Nanobody variants against a SiaC family regulatory phosphoprotein domain

The target was a SiaC family regulatory phosphoprotein domain-containing protein from a Crocinitomicaceae bacterium, and the sequence shown may be only one domain of it. The binder was a nanobody of 120 residues. Every structure and every binding effect described here was computed, and none was measured.

Target sequence: MLEHFTHKGDVKSPNIILDPAGVMEFQGRSLPENAKEIFTPVFEWMNKYSENPAQTTDINFKLEYFNTTSSKMIFEVLKIAESLIKDGHKVNLNWHYEREDPDLKDEGVLISSNLDVELNFVEIDEFDFDHF

Starting nanobody sequence: DVQLVESGGGLVQAGGSLGLSCAASGTIDNILLMGWYRQAPGKQREMVATSFSNGLAIYADSAKGRFTISRDNAKNTVYLQMNSLKPEDTAVYYCNYSVELSDGNLEDYWGQGTQVTVSS

Backbone model:
């Protein structure tokens, strides 16, 4: 049985919530000292989830800052999502960005450009993270 | 080789203000974070404020509304304006720069610290 996955974020690492009911959240900032330590468990969880996914999967990217290494980790998340879509499952990929930070939107376009996925771009006024 | 040097610490009465600055004494490139941490006697070092290379700033709850971080990327210098100081703000304040290396790993640089003492 797949359990709820959480990783508590801080200044440099994202808050991550993965729910077997199909809601996945990546919040805050990502520039950890060792991105693979944070994201390898995420990939393992998502691969297990993919064996019996929820009817609809919602993956929310709410990242106000991330470095190059983290963009590679995000790309791997999107590859798993692509596999779910190709298997016929409904996946919504929601990429949040602030109106005054269009470069963040462009990063989403760049990361997803070599994958057969479509990001839903969600424009907001300002990120509001309480717990960092 | 590269050293961070804080200045502006001192003794101030409760309710007062103090400005801290930190500058690098060498060439340093690709600074993603410039920030301020503090450590009071018997406590662990804690983040006070962090400035990101894109202009984003974050603050500890204890600092919100009273402290303002700013950075000058051309001078590789970071500032902390502290207003409405309380005795609880008494600590050694350290600046920290986080630099991204070519392999994607981060390297941290720390200052020696500057004492801030807030009397009641």
């Amino acid at each position: 049985m797949l359990e709820h996955f959480t990783h508590k974020g801080d200044v440099k690492s994202p808050n991550i919530i993965l729910d077997p009911a199909g809601v996945m959240e990546f919040q805050g900032r990502s520039l950890p000292e060792n991105a693979k330590e944070i994201f390898t468990p995420v990939f393992e969880w998502m691969n297990k989830y993919s064996e019996n996914p929820a009817q609809t999967t919602d993956i929310n990217f709410k990242l106000e800052y991330f470095n190059t290494t983290s963009s590679k980790m995000i790309f791997e998340v999107l590859k798993i999502a692509e596999s779910l879509i190709k298997d016929g499952h409904k996946v919504n990929l929601n990429w949040h960005y602030e109106r005054e930070d269009p470069d963040l939107k462009d990063e989403g376009v760049l990361i997803s450009s070599n994958l057969d996925v479509e990001l839903n771009f969600v424009e907001i006024d300002e990120f509001d993270f309480d717990h960092f | 080789d590269v050293q961070l040097v804080e200045s502006g610490g001192g003794l101030v009465q409760a309710g007062g203000s103090l400005g801290l600055s930190c500058a690098a004494s060498g060439t340093i490139d690709n600074i993603l974070l410039m920030g301020w941490y503090r450590q009071a006697p018997g406590k662990q070092r804690e983040m006070v404020a962090t400035s990101f290379s894109n202009g984003l700033a974050i603050y500890a709850d204890s600092a919100k509304g009273r402290f303002t971080i700013s950075r000058d990327n051309a001078k590789n210098t970071v500032y902390l304006q502290m207003n409405s100081l309380k005795p609880e703000d008494t600590a050694v304040y350290y600046c920290n720069y986080s630099v991204e290396l070519s392999d994607g790993n981060l390297e941290d640089y720390w200052g020696q610290g500057t004492q801030v003492t807030v009397s009641s």

Residues are numbered sequentially along each chain as shown, not by an antibody numbering scheme.

In the starting model, the nanobody sat on a surface made mostly of target loops. Two leucines of its first binding loop (CDR1), Leu32 and Leu33, lay against target Leu31, and Leu33 also touched target Lys12. From the second loop (CDR2) and its border, Met47, Thr50 and Phe52 gathered around target Val11. Phe52 reached target Arg29 and Tyr65 as well, Ser53 hydrogen-bonded to Tyr65, Asn54 lay against Tyr65, and Leu56 and Ile58 covered Arg29, with Leu56 also touching target Glu64. In the third loop (CDR3), Ser98 and Glu100 hydrogen-bonded to target Lys12 and Asn67, and Leu106 touched Leu31. Asp108 formed a salt bridge with Lys12, although its negative charge also lay near target Glu33. The site was therefore mixed: greasy patches at Val11 and Leu31, an aromatic ring at Tyr65, and charges of both signs.

In each trial below, the mutations were made on the reference, meaning the best design up to that point. The first reference was the starting design.

1. The first variant carried Ala57Thr, in CDR2. Ala57 made no steady contact with the target. Predicted binding was unchanged, and the reference stayed as it was. Thr57 made no steady contact either, which fits the flat result: a small polar side chain had replaced a small greasy one away from the target.

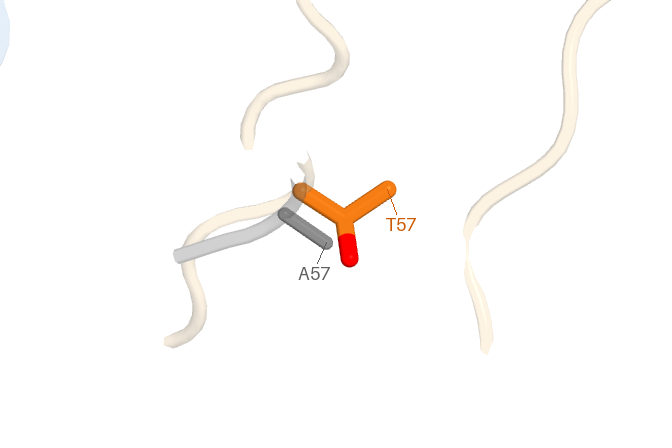
Close-up of Ala57Thr, with the old side chain in gray and the new one in orange; target residues are drawn in blue in these views, but none is close enough to appear here. Here and below, any dashes link polar atoms that lie close in one sampled model; the discussion ignores those that don't recur across predictions.

2. Asn54His was made in CDR2, where Asn54 lay against target Tyr65. The variant ranked much lower than the reference in predicted binding, so asparagine was kept. His54 still touched Tyr65, while Met47 of the binder lost its contact with Val11. That single lost contact is a thin explanation for so large a drop, and the cause remains open.

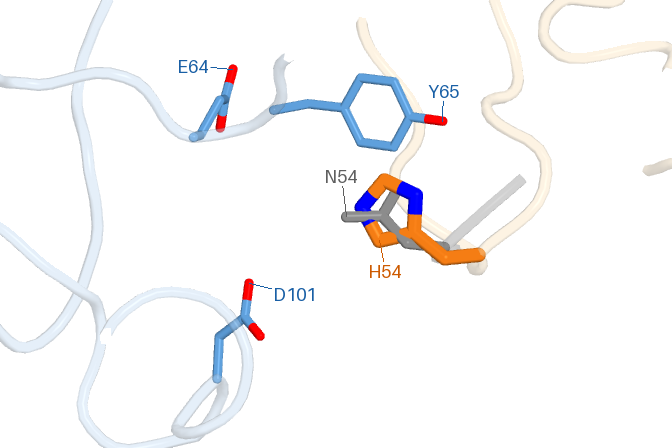
Close-up of Asn54His, with target residues Glu64, Tyr65 and Asp101.

3. Ile58Val shortened a greasy CDR2 side chain that rested on target Arg29. The variant scored level with the reference in predicted binding and was not carried forward. Val58 kept the contact with Arg29 and also touched Val11. Valine is slightly smaller than isoleucine but just as greasy, which probably explains why so little changed.

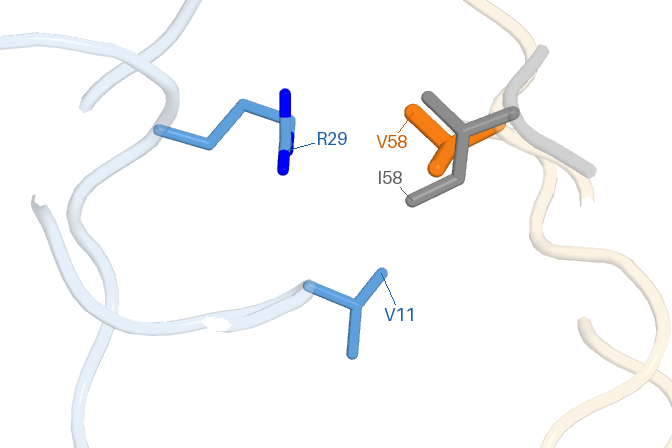
Close-up of Ile58Val, with target residues Val11 and Arg29.

4. Leu56Trp placed a large aromatic side chain where Leu56 had touched target Arg29 and Glu64. Predicted binding was greatly reduced, and leucine remained in the reference. The model did not settle on a reliable placement for the variant, so its new contacts cannot be read. Tryptophan is much bulkier than leucine, and crowding is a plausible but unproven reason.

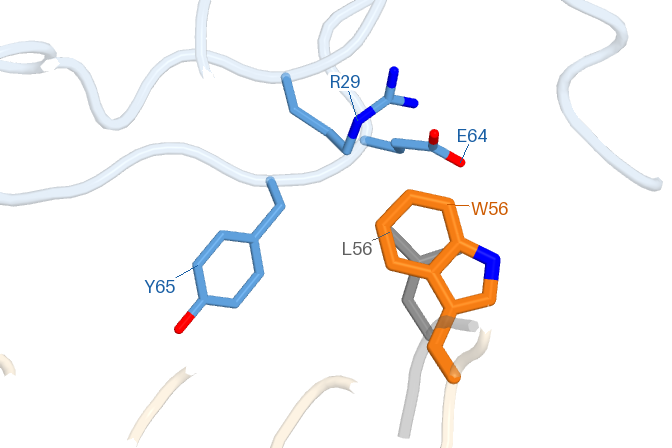
Close-up of Leu56Trp, with target residues Arg29, Glu64 and Tyr65.

5. Asn105Asp introduced a negative charge in CDR3, at a position that made only marginal contact with target Glu33. The variant and the reference were predicted to bind equally well, and asparagine was retained. Asp105 also met Glu33 only at the margin. Two negative charges would normally repel, but here they may have interacted too weakly to matter.

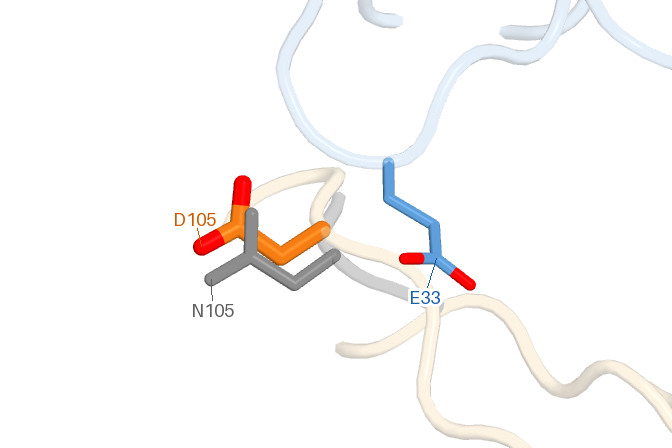
Close-up of Asn105Asp, with target residue Glu33.

6. Phe52Tyr added a hydroxyl group to the CDR2 ring that touched target Val11, Arg29 and Tyr65. Predicted binding was improved, and this variant became the new reference. The side chain of Tyr52 hydrogen-bonded to the backbone of Val11 and to Arg29, and it lay against Arg29, Leu31 and Tyr65. Thr50 lost its contact with Val11. The likely gain was polar bonding added without giving up the aromatic ring.

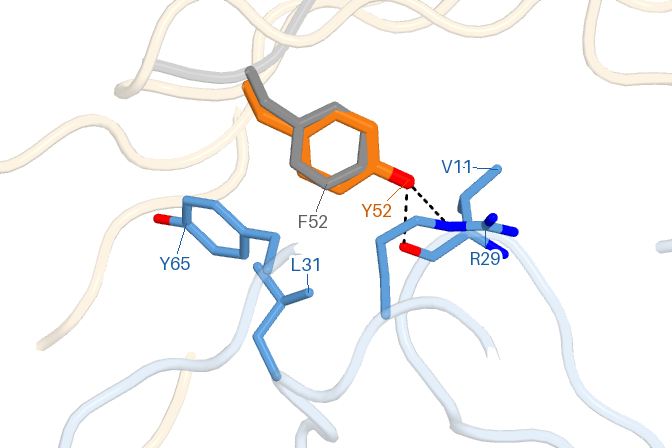
Close-up of Phe52Tyr, with target residues Val11, Arg29, Leu31 and Tyr65.

7. Leu33His + Asp108Gly changed two loops at once. Leu33, in CDR1, touched Lys12 and Leu31 of the target; Asp108, in CDR3, held the salt bridge with Lys12 while lying near Glu33. The variant scored far below the reference in predicted binding, and both mutations were dropped. No dependable pose emerged from which to read new contacts. The pair removed a greasy side chain and a charge partner together, so this trial cannot say which loss mattered more.

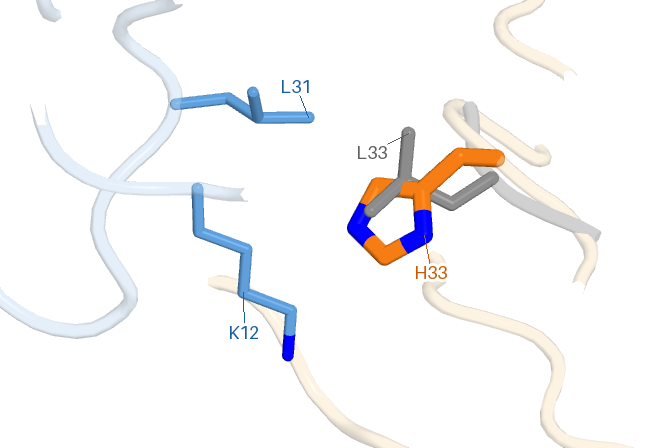
Close-up of Leu33His, with the variant laid onto the earlier design's pose and target residues Lys12 and Leu31 drawn.

8. Asn54Val + Ile58Val altered two CDR2 positions. In the reference, Asn54 touched Tyr65 and Ile58 touched Val11. Predicted binding was reduced, and neither mutation was kept. Val54 had no steady contact with the target, while Val58 touched Arg29. Elsewhere, Tyr52 gained contact with Val11, Leu56 exchanged Arg29 for Tyr65, and Ser53 lost its hydrogen bond to Tyr65. Ile58Val alone had been neutral on the earlier reference, so suspicion falls on Val54, though the two were not separated here.

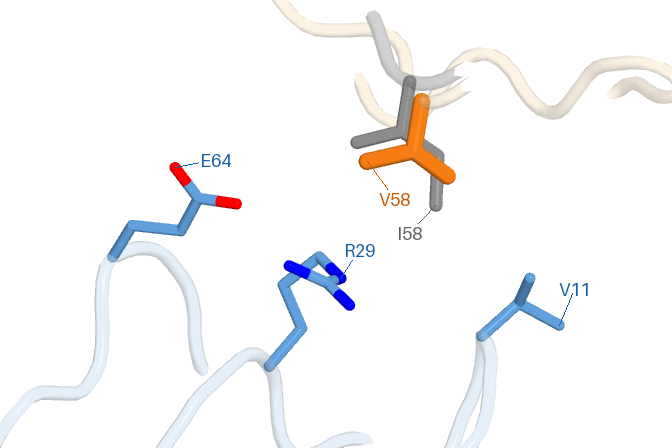
Close-up of Ile58Val, with target residues Val11, Arg29 and Glu64.

9. Tyr52Ser + Asn105Arg removed the ring that had hydrogen-bonded to Val11 and Arg29 and lain against Arg29, Leu31 and Tyr65. It also put a positive charge at position 105, which barely met Glu33. The variant ranked far lower than the reference in predicted binding, and Tyr52 and Asn105 stayed. Its pose was too uncertain to show contacts. Serine is too small to replace the ring's surface, a likely part of the loss, but the effect of Arg105 was not isolated.

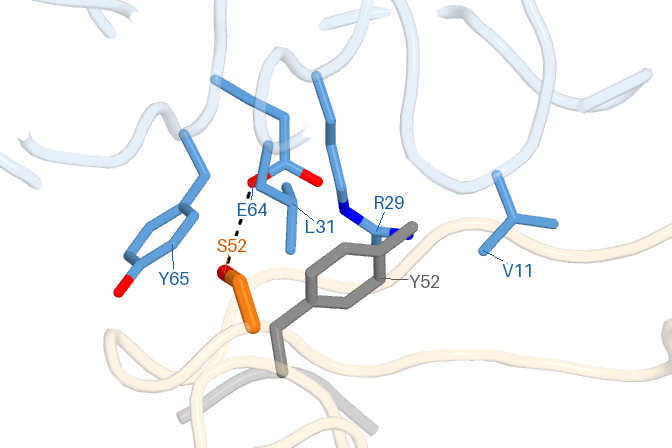
Close-up of Tyr52Ser, with target residues Val11, Arg29, Leu31, Glu64 and Tyr65.

10. Asn54His was made again, now beside Tyr52. Asn54 still lay against Tyr65. Once more predicted binding was reduced, though by less than before, and the reference kept asparagine. His54 also touched Tyr65, so the contacts do not account for the drop.

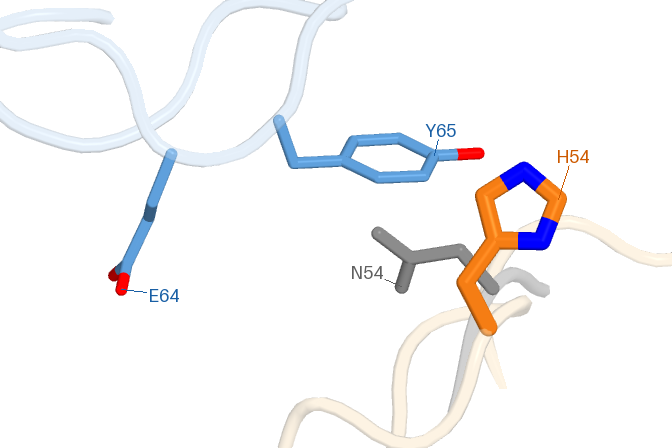
Close-up of Asn54His, with target residues Glu64 and Tyr65.

11. Leu33Arg exchanged the CDR1 leucine that touched Lys12 and Leu31 for a long, positively charged side chain. A large reduction in predicted binding followed, and leucine was kept. The placement was again unreliable, so no new contacts can be given. A charged group suits greasy Leu31 poorly and would bring a like charge towards Lys12, which offers a likely reason.

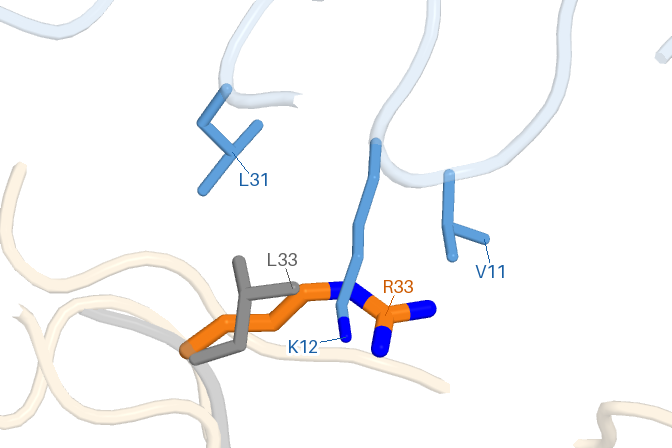
Close-up of Leu33Arg, with the variant laid onto the earlier design's pose and target residues Val11, Lys12 and Leu31 drawn.

12. Tyr52Met kept a sizeable greasy side chain but removed the ring and hydroxyl that served Val11, Arg29, Leu31 and Tyr65. The variant scored far below the reference in predicted binding, and tyrosine stayed. Met52 touched only Arg29 and Tyr65. Thr50 gained Val11, but Met47 lost it, Ser53 lost its hydrogen bond to Tyr65, and Leu56 lost Arg29. Methionine could not replace the tyrosine's hydrogen bonds, a probable contributor.

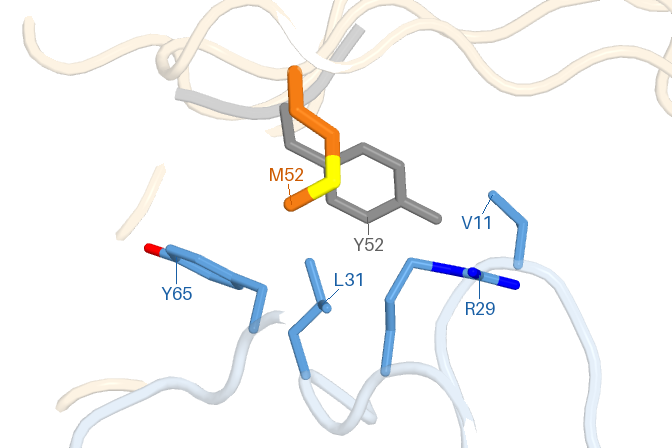
Close-up of Tyr52Met, with target residues Val11, Arg29, Leu31 and Tyr65.

13. Leu32Gly + Leu106Tyr combined a CDR1 and a CDR3 mutation. Leu32 lay against Leu31, and Leu106 touched Lys12 and Glu33 in the reference. Predicted binding was greatly reduced, and both leucines were retained. Gly32 only grazed Leu31 and Tyr65, whereas Tyr106 touched Leu31, Pro32 and Glu33. Losing the side chain at position 32 may have cost greasy contact, but the two effects cannot be divided.

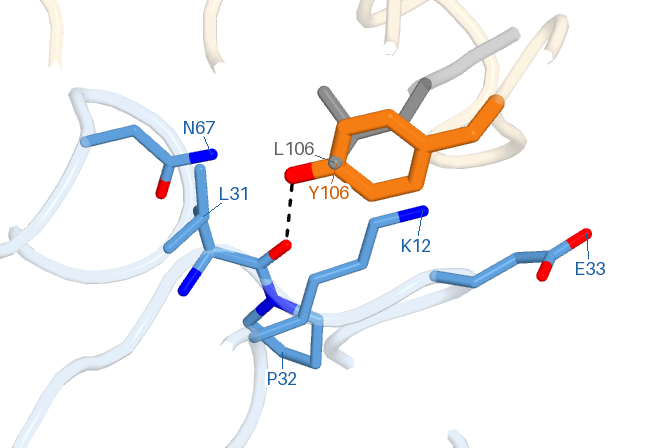
Close-up of Leu106Tyr, with target residues Lys12, Leu31, Pro32, Glu33 and Asn67.

14. Asn54His + Leu106Val paired the histidine with a shorter greasy side chain in CDR3. Asn54 touched Tyr65; Leu106 touched Lys12 and Glu33. The variant ranked higher than the reference in predicted binding, and both mutations were carried forward. His54 remained on Tyr65, while Val106 met Leu31, Pro32, Glu33 and Asn67. Thr50 and Tyr52 gained contact with Val11, and Asn96 replaced Ser98 in hydrogen-bonding to Lys12; Leu56 lost Arg29. Since His54 alone had ranked lower twice, Val106 or the combination probably mattered, but Val106 was never tested alone.

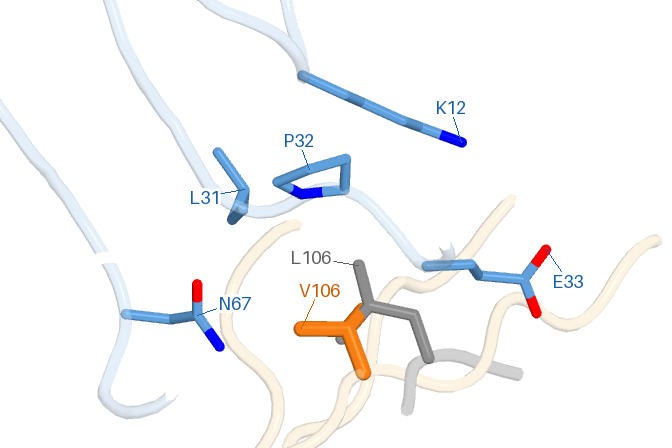
Close-up of Leu106Val, with target residues Lys12, Leu31, Pro32, Glu33 and Asn67.

15. Ala57Thr returned on this new background, where Ala57 still made no steady contact. Predicted binding was improved, and Thr57 joined the reference. It too lacked a steady target contact, and the hydrogen bonds from Ser53 to Tyr65 and from Glu100 to Asn67 disappeared. The contacts therefore do not explain the gain, which had been absent on the starting background.

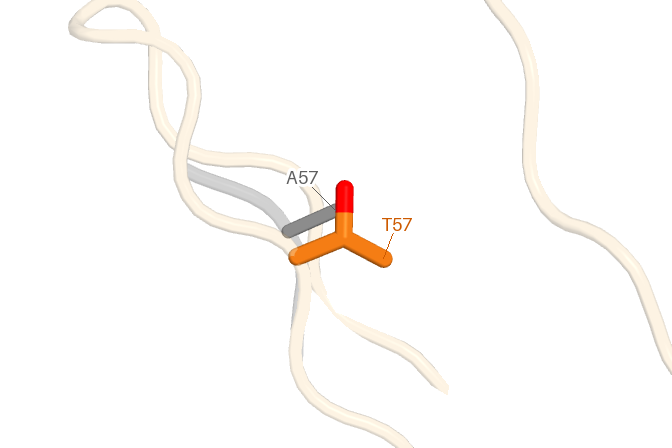
Close-up of Ala57Thr, with no target residue close enough to be drawn.

16. Ile58Val was made once more, at a position where isoleucine touched Val11 and Arg29. Predicted binding was unchanged, and isoleucine stayed. Val58 touched Val11 but not Arg29. The shared greasy character of the two side chains probably limited the difference.

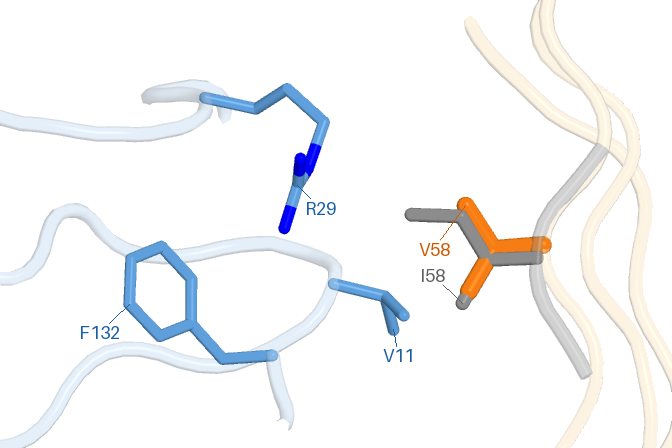
Close-up of Ile58Val, with target residues Val11, Arg29 and Phe132.

The best design overall was the variant from trial 15, carrying Phe52Tyr + Asn54His + Leu106Val + Ala57Thr. Its predicted binding was far better than that of the starting design, and its interface was modelled with confidence. In that model, Asp108 kept its salt bridge with Lys12, and CDR3 residues Glu100, Gly104 and Asn105 hydrogen-bonded to the target around Asn67, Thr68 and Thr69.

Final nanobody sequence: DVQLVESGGGLVQAGGSLGLSCAASGTIDNILLMGWYRQAPGKQREMVATSYSHGLTIYADSAKGRFTISRDNAKNTVYLQMNSLKPEDTAVYYCNYSVELSDGNVEDYWGQGTQVTVSS

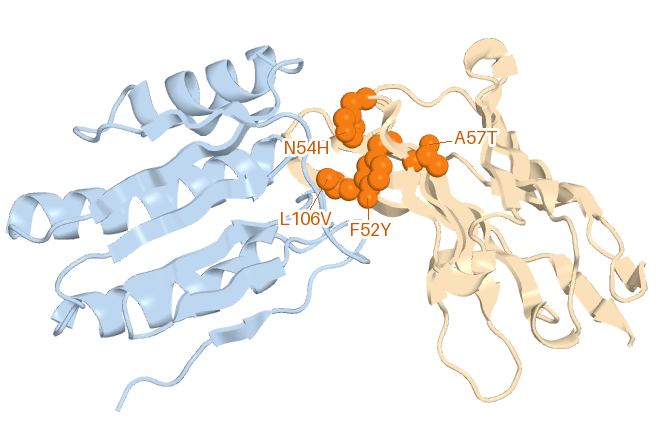
The whole final complex, with the target in pale blue, the binder in pale orange, and the side chains that differ from the start as orange spheres.

Taken together, the predictions favored a binder that matched this target's mixed surface. Position 52 gave the clearest lesson: tyrosine, aromatic and able to hydrogen-bond, ranked above phenylalanine and far above methionine, and the variant with serine there also fell sharply. At position 33, a greasy leucine facing Leu31 was favored; arginine was strongly disfavored, and histidine failed in a pair. Leucine at 32 appeared useful for the same patch, though its loss was tested only alongside another mutation. Position 106 seemed to suit a compact greasy side chain such as valine, with the doubt that it arrived together with His54. Histidine at 54 was favored only in that pairing. Position 58 accepted isoleucine or valine equally, while tryptophan at 56 was best avoided. Threonine at 57 helped only on the later background, for reasons the contacts do not show. An acidic residue at 108 is a sensible partner for Lys12, but its removal was never tested alone.